Target, a DUF2442 domain-containing protein from Parabacteroides goldsteinii: MILLVTSAEYLGKYSLLCTFNNGEKRKVDLTPLLEYPAYKELADEKEFIRYGVDGTVFWANGADIAPEYLLEHGVEC

Starting antibody Fv, numbered sequentially along each chain: VH: QVQLQESGPGLVKPSETLSLTCTVSGGSISFSRYQLTWIRQSPGKGLEWIGHIYNSRYTKYNPSLKSRLTISIDTSKTQFSLKLSSVTAADTAIYYCVRGEIYINPVIWGQGTMVTVSS VL: DIQMTQSPSSLSASVGDRVTITCQASQDIHDFLNWYQQKPGKAPKLLIYDATSLQTGVPSRFSGSGSGTDFTFTISSLQPEDIATYFCQHNRIDGSAFGGGTKVEIK

Structure prediction before any mutation:
Amino acid sequence: MILLVTSAEYLGKYSLLCTFNNGEKRKVDLTPLLEYPAYKELADEKEFIRYGVDGTVFWANGADIAPEYLLEHGVEC
Amino acid sequence: QVQLQESGPGLVKPSETLSLTCTVSGGSISFSRYQLTWIRQSPGKGLEWIGHIYNSRYTKYNPSLKSRLTISIDTSKTQFSLKLSSVTAADTAIYYCVRGEIYINPVIWGQGTMVTVSS
Amino acid sequence: DIQMTQSPSSLSASVGDRVTITCQASQDIHDFLNWYQQKPGKAPKLLIYDATSLQTGVPSRFSGSGSGTDFTFTISSLQPEDIATYFCQHNRIDGSAFGGGTKVEIK
Repeated sequence: MILLVTSAEYLGKYSLLCTFNNGEKRKVDLTPLLEYPAYKELADEKEFIRYGVDGTVFWANGADIAPEYLLEHGVEC
Repeated sequence: QVQLQESGPGLVKPSETLSLTCTVSGGSISFSRYQLTWIRQSPGKGLEWIGHIYNSRYTKYNPSLKSRLTISIDTSKTQFSLKLSSVTAADTAIYYCVRGEIYINPVIWGQGTMVTVSS
Repeated sequence: DIQMTQSPSSLSASVGDRVTITCQASQDIHDFLNWYQQKPGKAPKLLIYDATSLQTGVPSRFSGSGSGTDFTFTISSLQPEDIATYFCQHNRIDGSAFGGGTKVEIK
């Protein structure tokens, strides 16, 4: 089964509650990614909260995050 | 003043392709934060989002139309376009083009163009 | 995809009445919810963006509230020129959807 993100809720402080197509949910702190060039402009929270979900989390500048990253680095909730 | 104008045939035969162009005057469509959107309104139904293009190249489509739908951009002509294949009477509607951005201000609508699908 | 459930589908009120329209999103959309006014034969006109922000030039009797999944649009004192159909819309880079609309009439 190809792992997909089906929804993502913003929890504040650069954290998302991701729901996956396998029924799993994860609370993921994405702050560690903000130091990398692809995500650096998302350190502005107004930009960060304007993500989309289409199989995974993505932003208008073309940045995205693999569903596997979100599943593995998130906390079960 | 930025203005959007829809253009294309007002009558399209069933099974053919509906093709519309939105021409933007007095402004740009290439700014990375613009969302360039197609919306339609059929008689007796509400507004339906068709799809949009953002960052001058990425597209998102209404899942109900996705298999028949292409949205494209031509920044040199300051235009973006809609193609909807295999049309039926259910595609009869007023079609609007819209320029917005991630922070909605301003949002500019075309005046709309009526497209009728009929034999 | 995200569905918007708007209610009521129509309402009738007197000039000066407080009018309230609601929208519910099928998933969390934070505050990315717009309210539009549409008069017959015209394109929709944006009144409220990002759930609560009043668009430039829009009278202050119009307001919006809510976040997450539940949103409310209010006309504090209905005026004759407010006869129109009102729509909510969620709008994100991954997609958009409109509510079914609310036709507002004067008694």

All structures and binding effects here are model predictions, and experiments might show something different.

## Step 1: CDR-L2 and CDR-L3

With light Asp50→Gln/Ile93→Met, predicted binding is far weaker than for the starting design, which remains the baseline. Light Asp50 forms a salt bridge with target Arg50, and light Ile93 lies against target Tyr51, Phe58, Trp59 and Ala60. Glutamine removes the charge, while methionine replaces a branched side chain with a flexible one. The variant cannot be placed reliably on the target, and either change could be responsible.

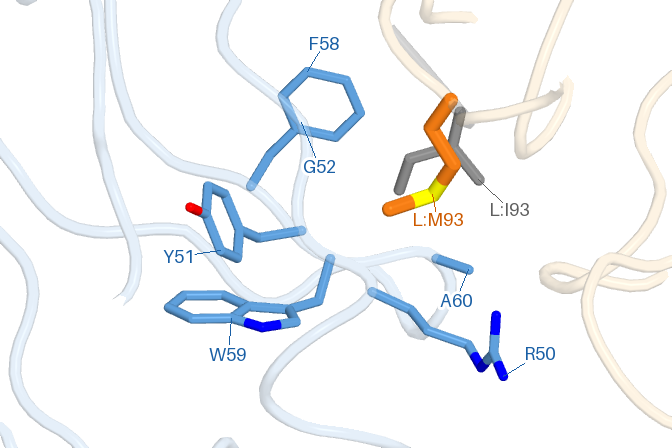
Light Ile93→Met near target Arg50, Tyr51, Phe58, Trp59 and Ala60, with the old side chain gray, the new one orange and target residues blue. These views use one predicted model apiece and draw its polar contacts as dashes; only those that persist from model to model count as bonds in the text.

## Step 2: CDR-H1 and CDR-H3

Heavy Arg33→Gly/Ile102→Leu ranks worse, so the baseline stands. Glycine gives up the salt bridge from heavy Arg33 to target Glu47, and leucine reshapes a side chain that rests on target Arg50 and Ala60. The modelled complex is too uncertain to show which matters.

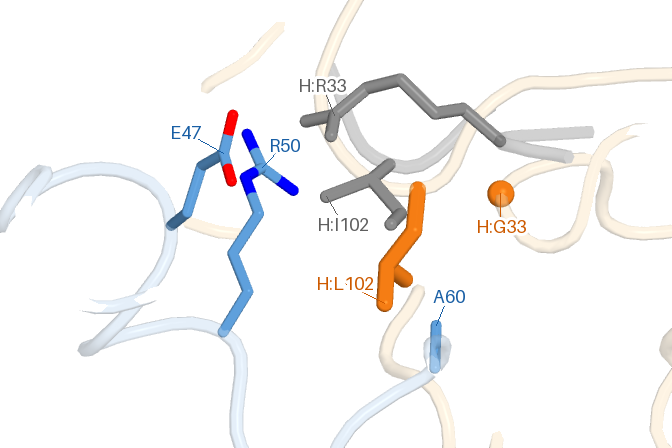
Heavy Arg33→Gly/Ile102→Leu with target Glu47, Arg50 and Ala60.

## Step 3: CDR-H3 and CDR-L3

Heavy Tyr103→Pro/light Asp94→Phe ranks far worse and is discarded. Heavy Tyr103 hydrogen-bonds to target Glu47 and leans on Arg50. Light Asp94 lies against target Gly52 and Phe58 and hydrogen-bonds to the Val53 backbone. Neither replacement has a polar side chain, which may contribute, although no dependable binding geometry emerges.

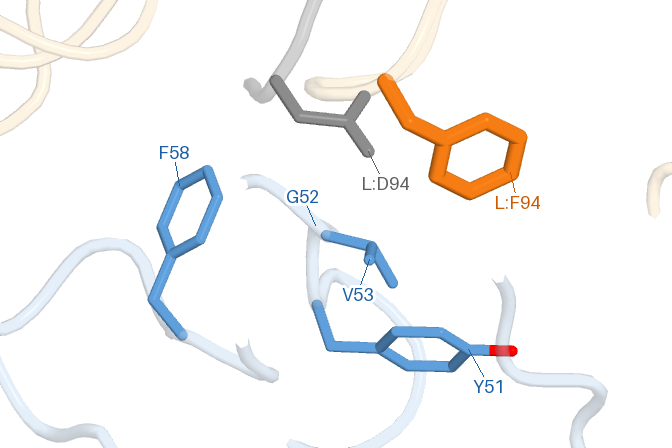
Light Asp94→Phe with target Tyr51, Gly52, Val53 and Phe58.

## Step 4: CDR-H3 and CDR-L2

For heavy Ile102→Leu/light Asp50→Ser, predicted binding is weaker, and the baseline is kept. Both original residues contact target Arg50, and serine cannot replace the aspartate's salt bridge. That loss is a plausible cause, but the placement is uncertain and the leucine may share the blame.

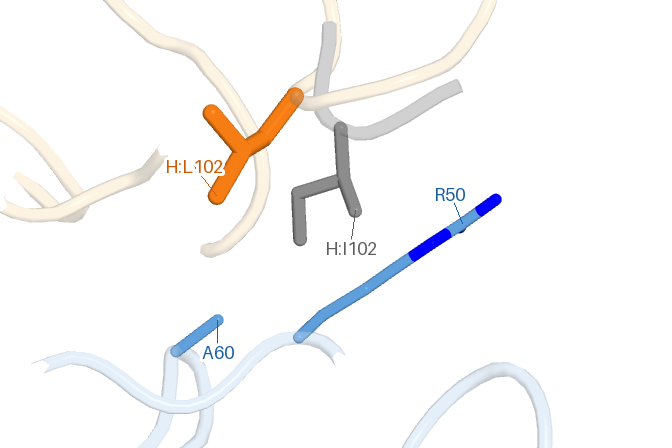
Heavy Ile102→Leu with target Arg50 and Ala60.

## Step 5: CDR-H3

Heavy Ile102→Glu ranks better and becomes the baseline. Isoleucine touches target Arg50 and Ala60; glutamate keeps the Arg50 contact and adds a hydrogen bond to it involving the backbone. Elsewhere, heavy Tyr58 gains a hydrogen bond to target Asp54, light Asp28 no longer sits near the like-charged target Glu9, and heavy Asn55 loses its bond to the target Ala60 backbone. The benefit may come from this wider adjustment as much as from the new charge.

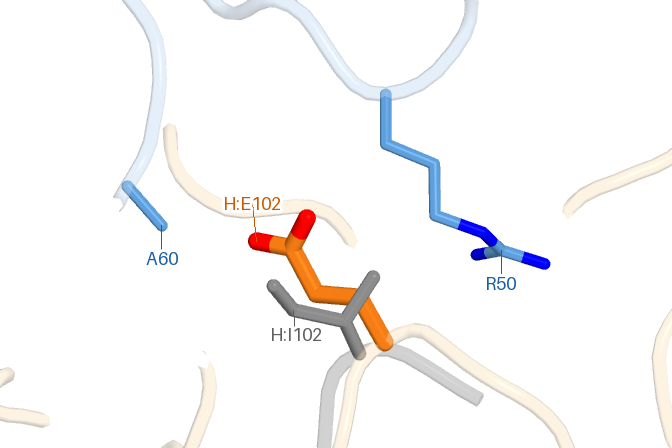
Heavy Ile102→Glu with target Arg50 and Ala60.

## Step 6: CDR-L3

Light Ile93→Leu makes predicted binding far weaker and is not kept. Isoleucine now rests on target Phe58 and Ala60, and leucine reaches Trp59 as well. However, heavy Tyr58 loses its hold on target Asp54, and light Asp28 returns to the vicinity of target Glu9. Moving the side chain's branch point appears to disturb the fit well beyond the changed residue.

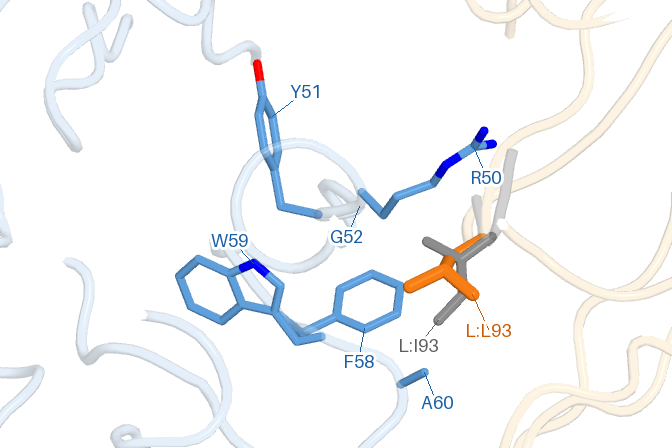
Light Ile93→Leu with target Arg50, Tyr51, Phe58, Trp59 and Ala60.

## Step 7: CDR-H2 and CDR-L1

The pair heavy Lys60→Thr/light Phe32→Tyr ranks far worse, leaving the baseline in place. Heavy Lys60 only grazes target Asp54 in this baseline, and the shorter, neutral threonine makes no lasting contact. Light Tyr32 covers target Ile49 and Arg50 as phenylalanine does. The bond from heavy Tyr58 to target Asp54 disappears again, a possible cause that cannot be assigned to either change.

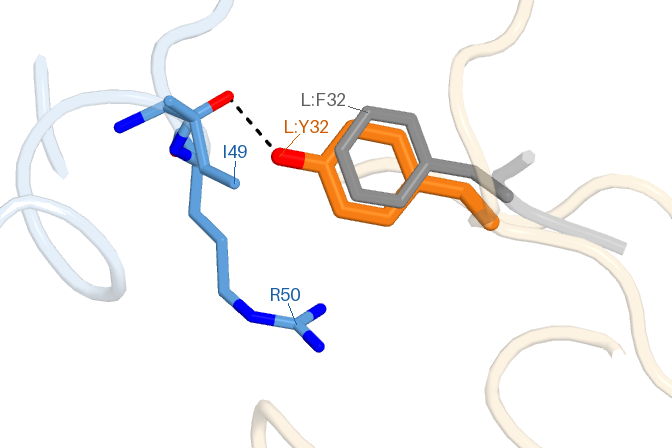
Light Phe32→Tyr with target Ile49 and Arg50.

## Step 8: CDR-H1 and CDR-H3

After heavy Ser32→Asn/Pro106→Glu, predicted binding is stronger, and both changes enter the baseline. Asparagine touches target Asn61 just as serine does, and heavy position 106 has no steady contact before or after. The differences lie nearby: heavy Glu102 trades its hydrogen bond to target Arg50 for a salt bridge, and heavy Tyr103 switches its hydrogen bond from target Glu47 to Asp44. Removing proline may let CDR-H3 settle differently, but neither change is tested alone.

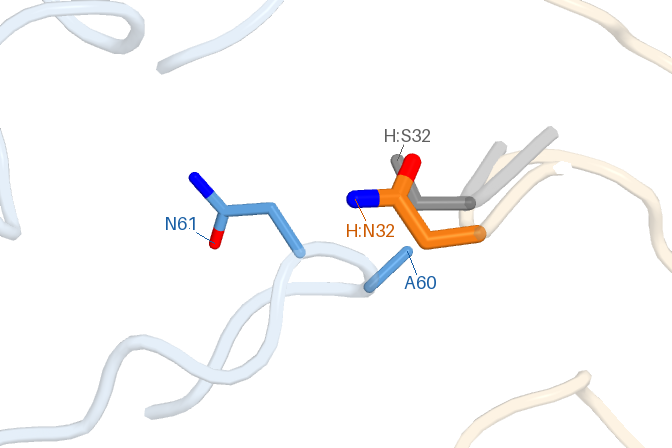
Heavy Ser32→Asn with target Ala60 and Asn61.

## Step 9: CDR-H1, CDR-H2 and CDR-H3

Heavy Arg33→Gly/Tyr54→Leu/Glu102→Leu ranks better, and all three changes are carried forward. The salt bridges from heavy Arg33 to target Glu47 and from heavy Glu102 to target Arg50 are gone, though heavy Leu102 has a hydrogen bond to Arg50 through the backbone. Heavy Leu54 takes over tyrosine's contact with target Ala60. Heavy Tyr103 moves from target Asp44 and Lys46 onto Arg50, and light Ile93 gains target Tyr51 and Gly52.

Closer packing may outweigh the lost charge pairs. Heavy Gly33 and Leu102 rank worse together in step 2, so their value seems to depend on the surrounding residues.

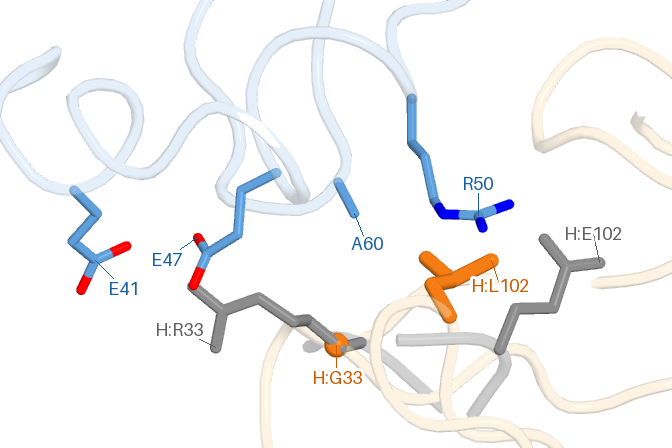
Heavy Arg33→Gly/Glu102→Leu with target Glu41, Glu47, Arg50 and Ala60.

## Step 10: CDR-H2, CDR-L2 and CDR-L3

With heavy Tyr58→His/light Asp50→Ser/Arg92→Tyr, the design ranks far worse and the baseline holds. Heavy Tyr58 hydrogen-bonds to target Asp54, light Asp50 pairs with target Arg50, and light Arg92 bonds to the backbone of target Ile49 and Tyr51. The replacements differ in reach or charge, putting all these polar links at risk, but no reliable complex is available to separate their effects.

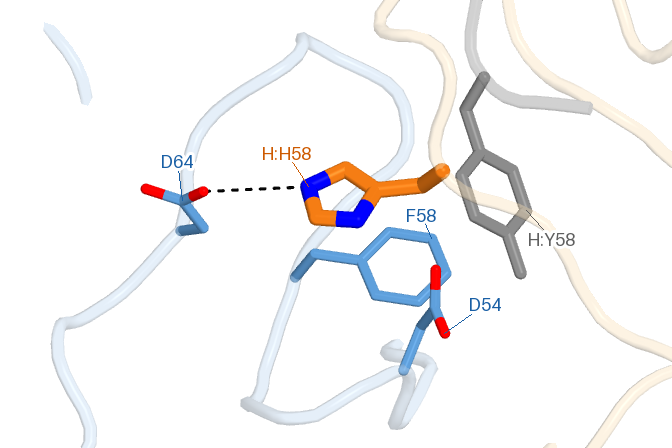
Heavy Tyr58→His with target Asp54, Phe58 and Asp64.

## Step 11: CDR-L3

Light Ile93→Leu, tried on the current baseline, again gives far weaker predicted binding and is dropped. Leucine keeps target Tyr51, Phe58 and Trp59, adds Arg50 and Ala60, and leaves Gly52. Heavy Arg57 even gains a salt bridge to target Asp64. Yet the hydrogen bonds from heavy Tyr58 to target Asp54 and from heavy Leu102 to target Arg50 are lost. Together with step 6, this suggests that isoleucine's shape helps keep the neighboring loops aligned.

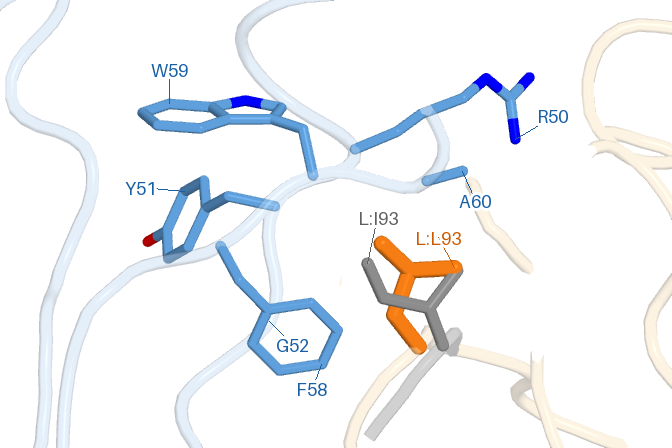
Light Ile93→Leu with target Arg50, Tyr51, Gly52, Phe58 and Trp59.

## Step 12: CDR-H2 and CDR-L3

Heavy Ser56→Leu/light Arg92→Ile/Asp94→Trp ranks far worse and is set aside. Heavy Ser56 only brushes target Ala60 and Gly62, whereas light Arg92 and Asp94 bond to the target backbone at Ile49, Tyr51 and Val53. Hydrophobic replacements probably suit those polar backbone groups poorly, though the variant's position on the target is unresolved.

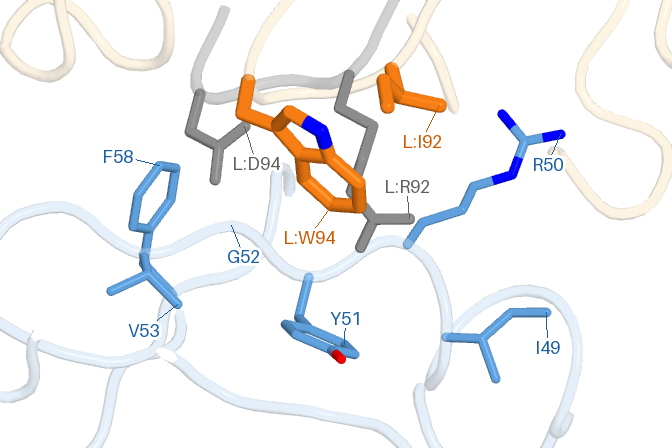
Light Arg92→Ile/Asp94→Trp with target Ile49, Arg50, Tyr51, Gly52, Val53 and Phe58.

## Step 13: CDR-L3

Predicted binding after light Asp94→Glu is far weaker, so aspartate stays. Glutamate preserves the charge and still lies against target Gly52 and Phe58, but it touches Val53 without hydrogen-bonding to its backbone. The extra methylene group probably carries the carboxylate out of position. Charge alone is not enough here.

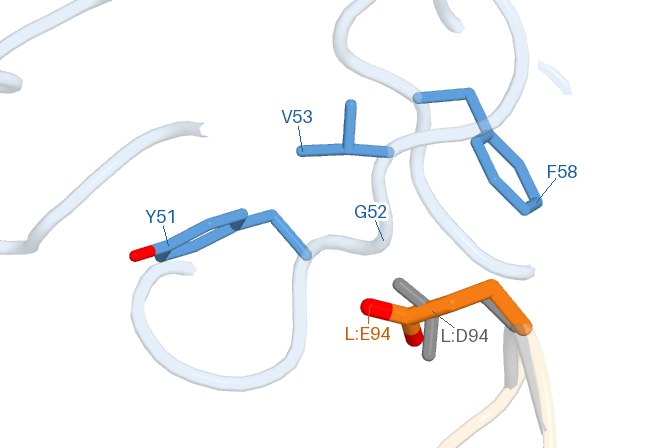
Light Asp94→Glu with target Tyr51, Gly52, Val53 and Phe58.

## Step 14: CDR-H2

Heavy Tyr58→Phe ranks far worse, and the baseline retains tyrosine. The ring still meets target Phe58, but both the hydrogen bond and the packing with target Asp54 vanish. Because only a hydroxyl group is removed, this is the clearest evidence that the link to Asp54 matters in the model.

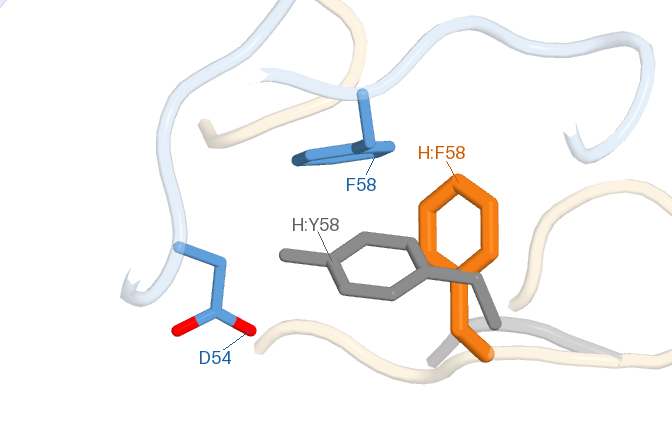
Heavy Tyr58→Phe with target Asp54 and Phe58.

## Step 15: CDR-L3

Light Asp94→Tyr leaves predicted binding far weaker and is rejected. A large ring replaces the short carboxylate that fits beside target Gly52 and Phe58 and bonds to the Val53 backbone. No trustworthy arrangement is found, but the result agrees with step 13 in suggesting that this site needs aspartate's particular geometry.

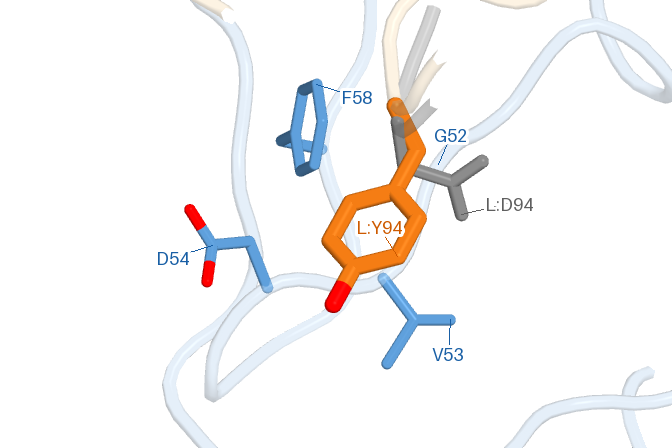
Light Asp94→Tyr with target Gly52, Val53, Asp54 and Phe58.

## Step 16: CDR-H2 and CDR-H3

Heavy Ser56→Asn/Tyr103→Glu ranks far worse, and neither change is adopted. Heavy Tyr103 lies across Glu47 and Arg50 in a target helix. Glutamate loses the Arg50 contact and brings a negative charge next to Glu47, making repulsion a likely contributor. Heavy Asn56 also gives up serine's faint contacts, and heavy Asn32 leaves target Asn61.

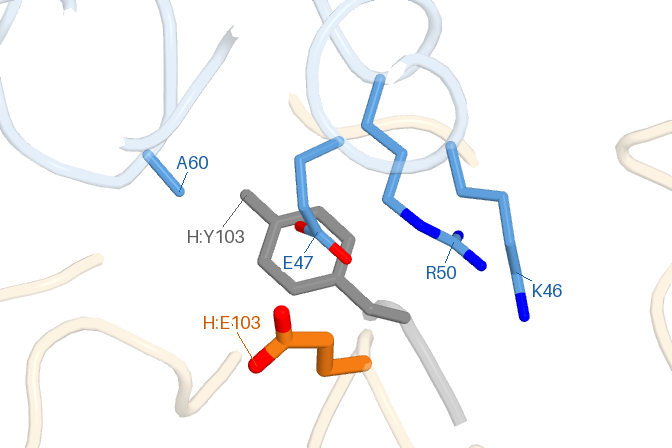
Heavy Tyr103→Glu with target Lys46, Glu47, Arg50 and Ala60.

## Step 17: CDR-H2, CDR-H3 and CDR-L3

For heavy Lys60→Arg/Tyr103→Asp/light Asp94→Val, predicted binding is far weaker, so the baseline is unchanged. Heavy Arg60 preserves lysine's salt bridge to target Asp54. Heavy Asp103, however, faces the like charge of target Glu47, and light Val94 loses the bond to target Val53, only skimming Tyr51 and Gly52. The antibody shifts, gaining a salt bridge from light Asp31 to target Lys46 while heavy Tyr58 loses its bond to target Asp54. The new contacts apparently do not compensate.

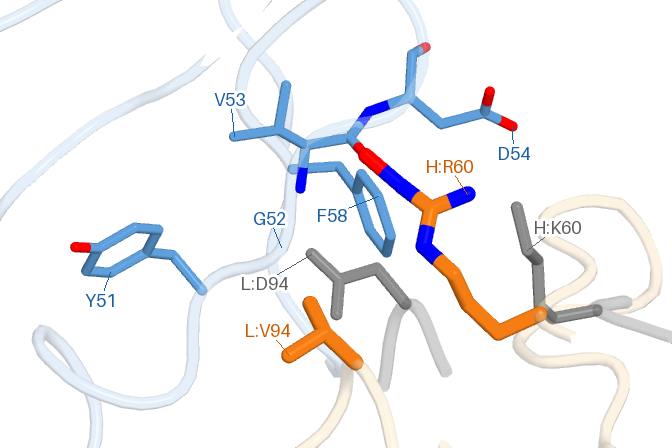
Heavy Lys60→Arg/light Asp94→Val with target Tyr51, Gly52, Val53, Asp54 and Phe58.

## Step 18: CDR-H2, CDR-H3 and CDR-L3

Heavy Ser56→Tyr/Tyr103→Ile/light Arg92→Phe ranks far worse and is not retained. Heavy Tyr56 finds no steady partner, and heavy Ile103 leaves target Glu47 and Arg50 for a marginal contact with Asn61. Light Phe92 rests on target Ile49 and Arg50 but cannot donate arginine's hydrogen bonds. Although heavy Gly33 gains a backbone bond with target Ala60, heavy Tyr58 and Lys60 both lose their polar links to target Asp54. Any of these losses could contribute.

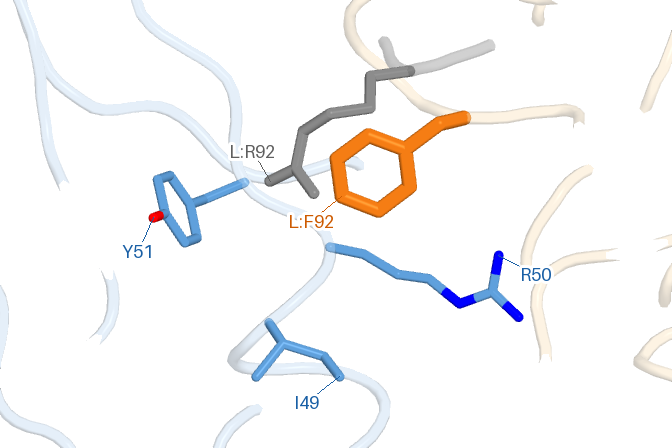
Light Arg92→Phe with target Ile49, Arg50 and Tyr51.

## The final design

The best design is the baseline from step 9. It carries heavy Ser32→Asn/Arg33→Gly/Tyr54→Leu/Ile102→Leu/Pro106→Glu with an unchanged light chain, ranks far better than the start, and has a confidently modelled interface.

Final sequence: VH: QVQLQESGPGLVKPSETLSLTCTVSGGSISFNGYQLTWIRQSPGKGLEWIGHILNSRYTKYNPSLKSRLTISIDTSKTQFSLKLSSVTAADTAIYYCVRGELYINEVIWGQGTMVTVSS VL: DIQMTQSPSSLSASVGDRVTITCQASQDIHDFLNWYQQKPGKAPKLLIYDATSLQTGVPSRFSGSGSGTDFTFTISSLQPEDIATYFCQHNRIDGSAFGGGTKVEIK

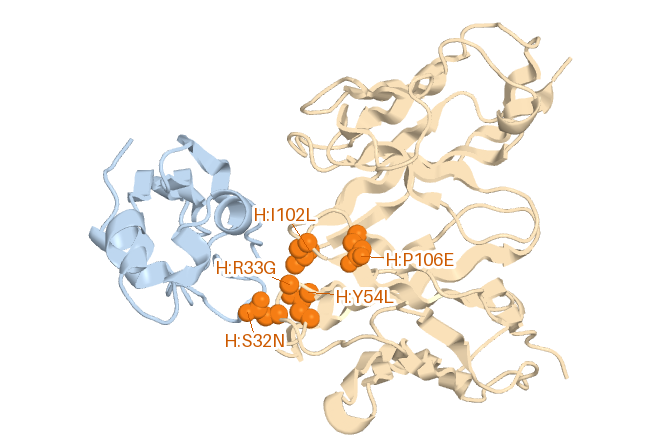
The whole final complex, with the target pale blue, the binder pale orange and the side chains that differ from the start shown as orange spheres.

## What the target favors

The predictions favor a precise fit to the target's loop residues from Tyr51 to Ala60. Single changes give the firmest guidance: tyrosine at heavy 58, with its hydroxyl available to target Asp54; isoleucine at light 93, against target Phe58 and its neighbors; and aspartate at light 94, bonding to the target Val53 backbone.

Other preferences rest on combined changes and are less certain. Around target Arg50, the predictions favor an acid at light 50 and aromatic rings at light 32 and heavy 103. Arginine at light 92 supplies hydrogen bonds to the target backbone, and a positive side chain at heavy 60 complements target Asp54. Heavy 102 can work as glutamate or leucine depending on context, and the best design does without a salt bridge to target Glu47.

The changes to avoid are acids at heavy 103 beside target Glu47, longer or bulkier residues at light 94, leucine at light 93, and anything that breaks the bond from heavy Tyr58 to target Asp54. At the core of this interface, even chemically conservative replacements make predicted binding far weaker.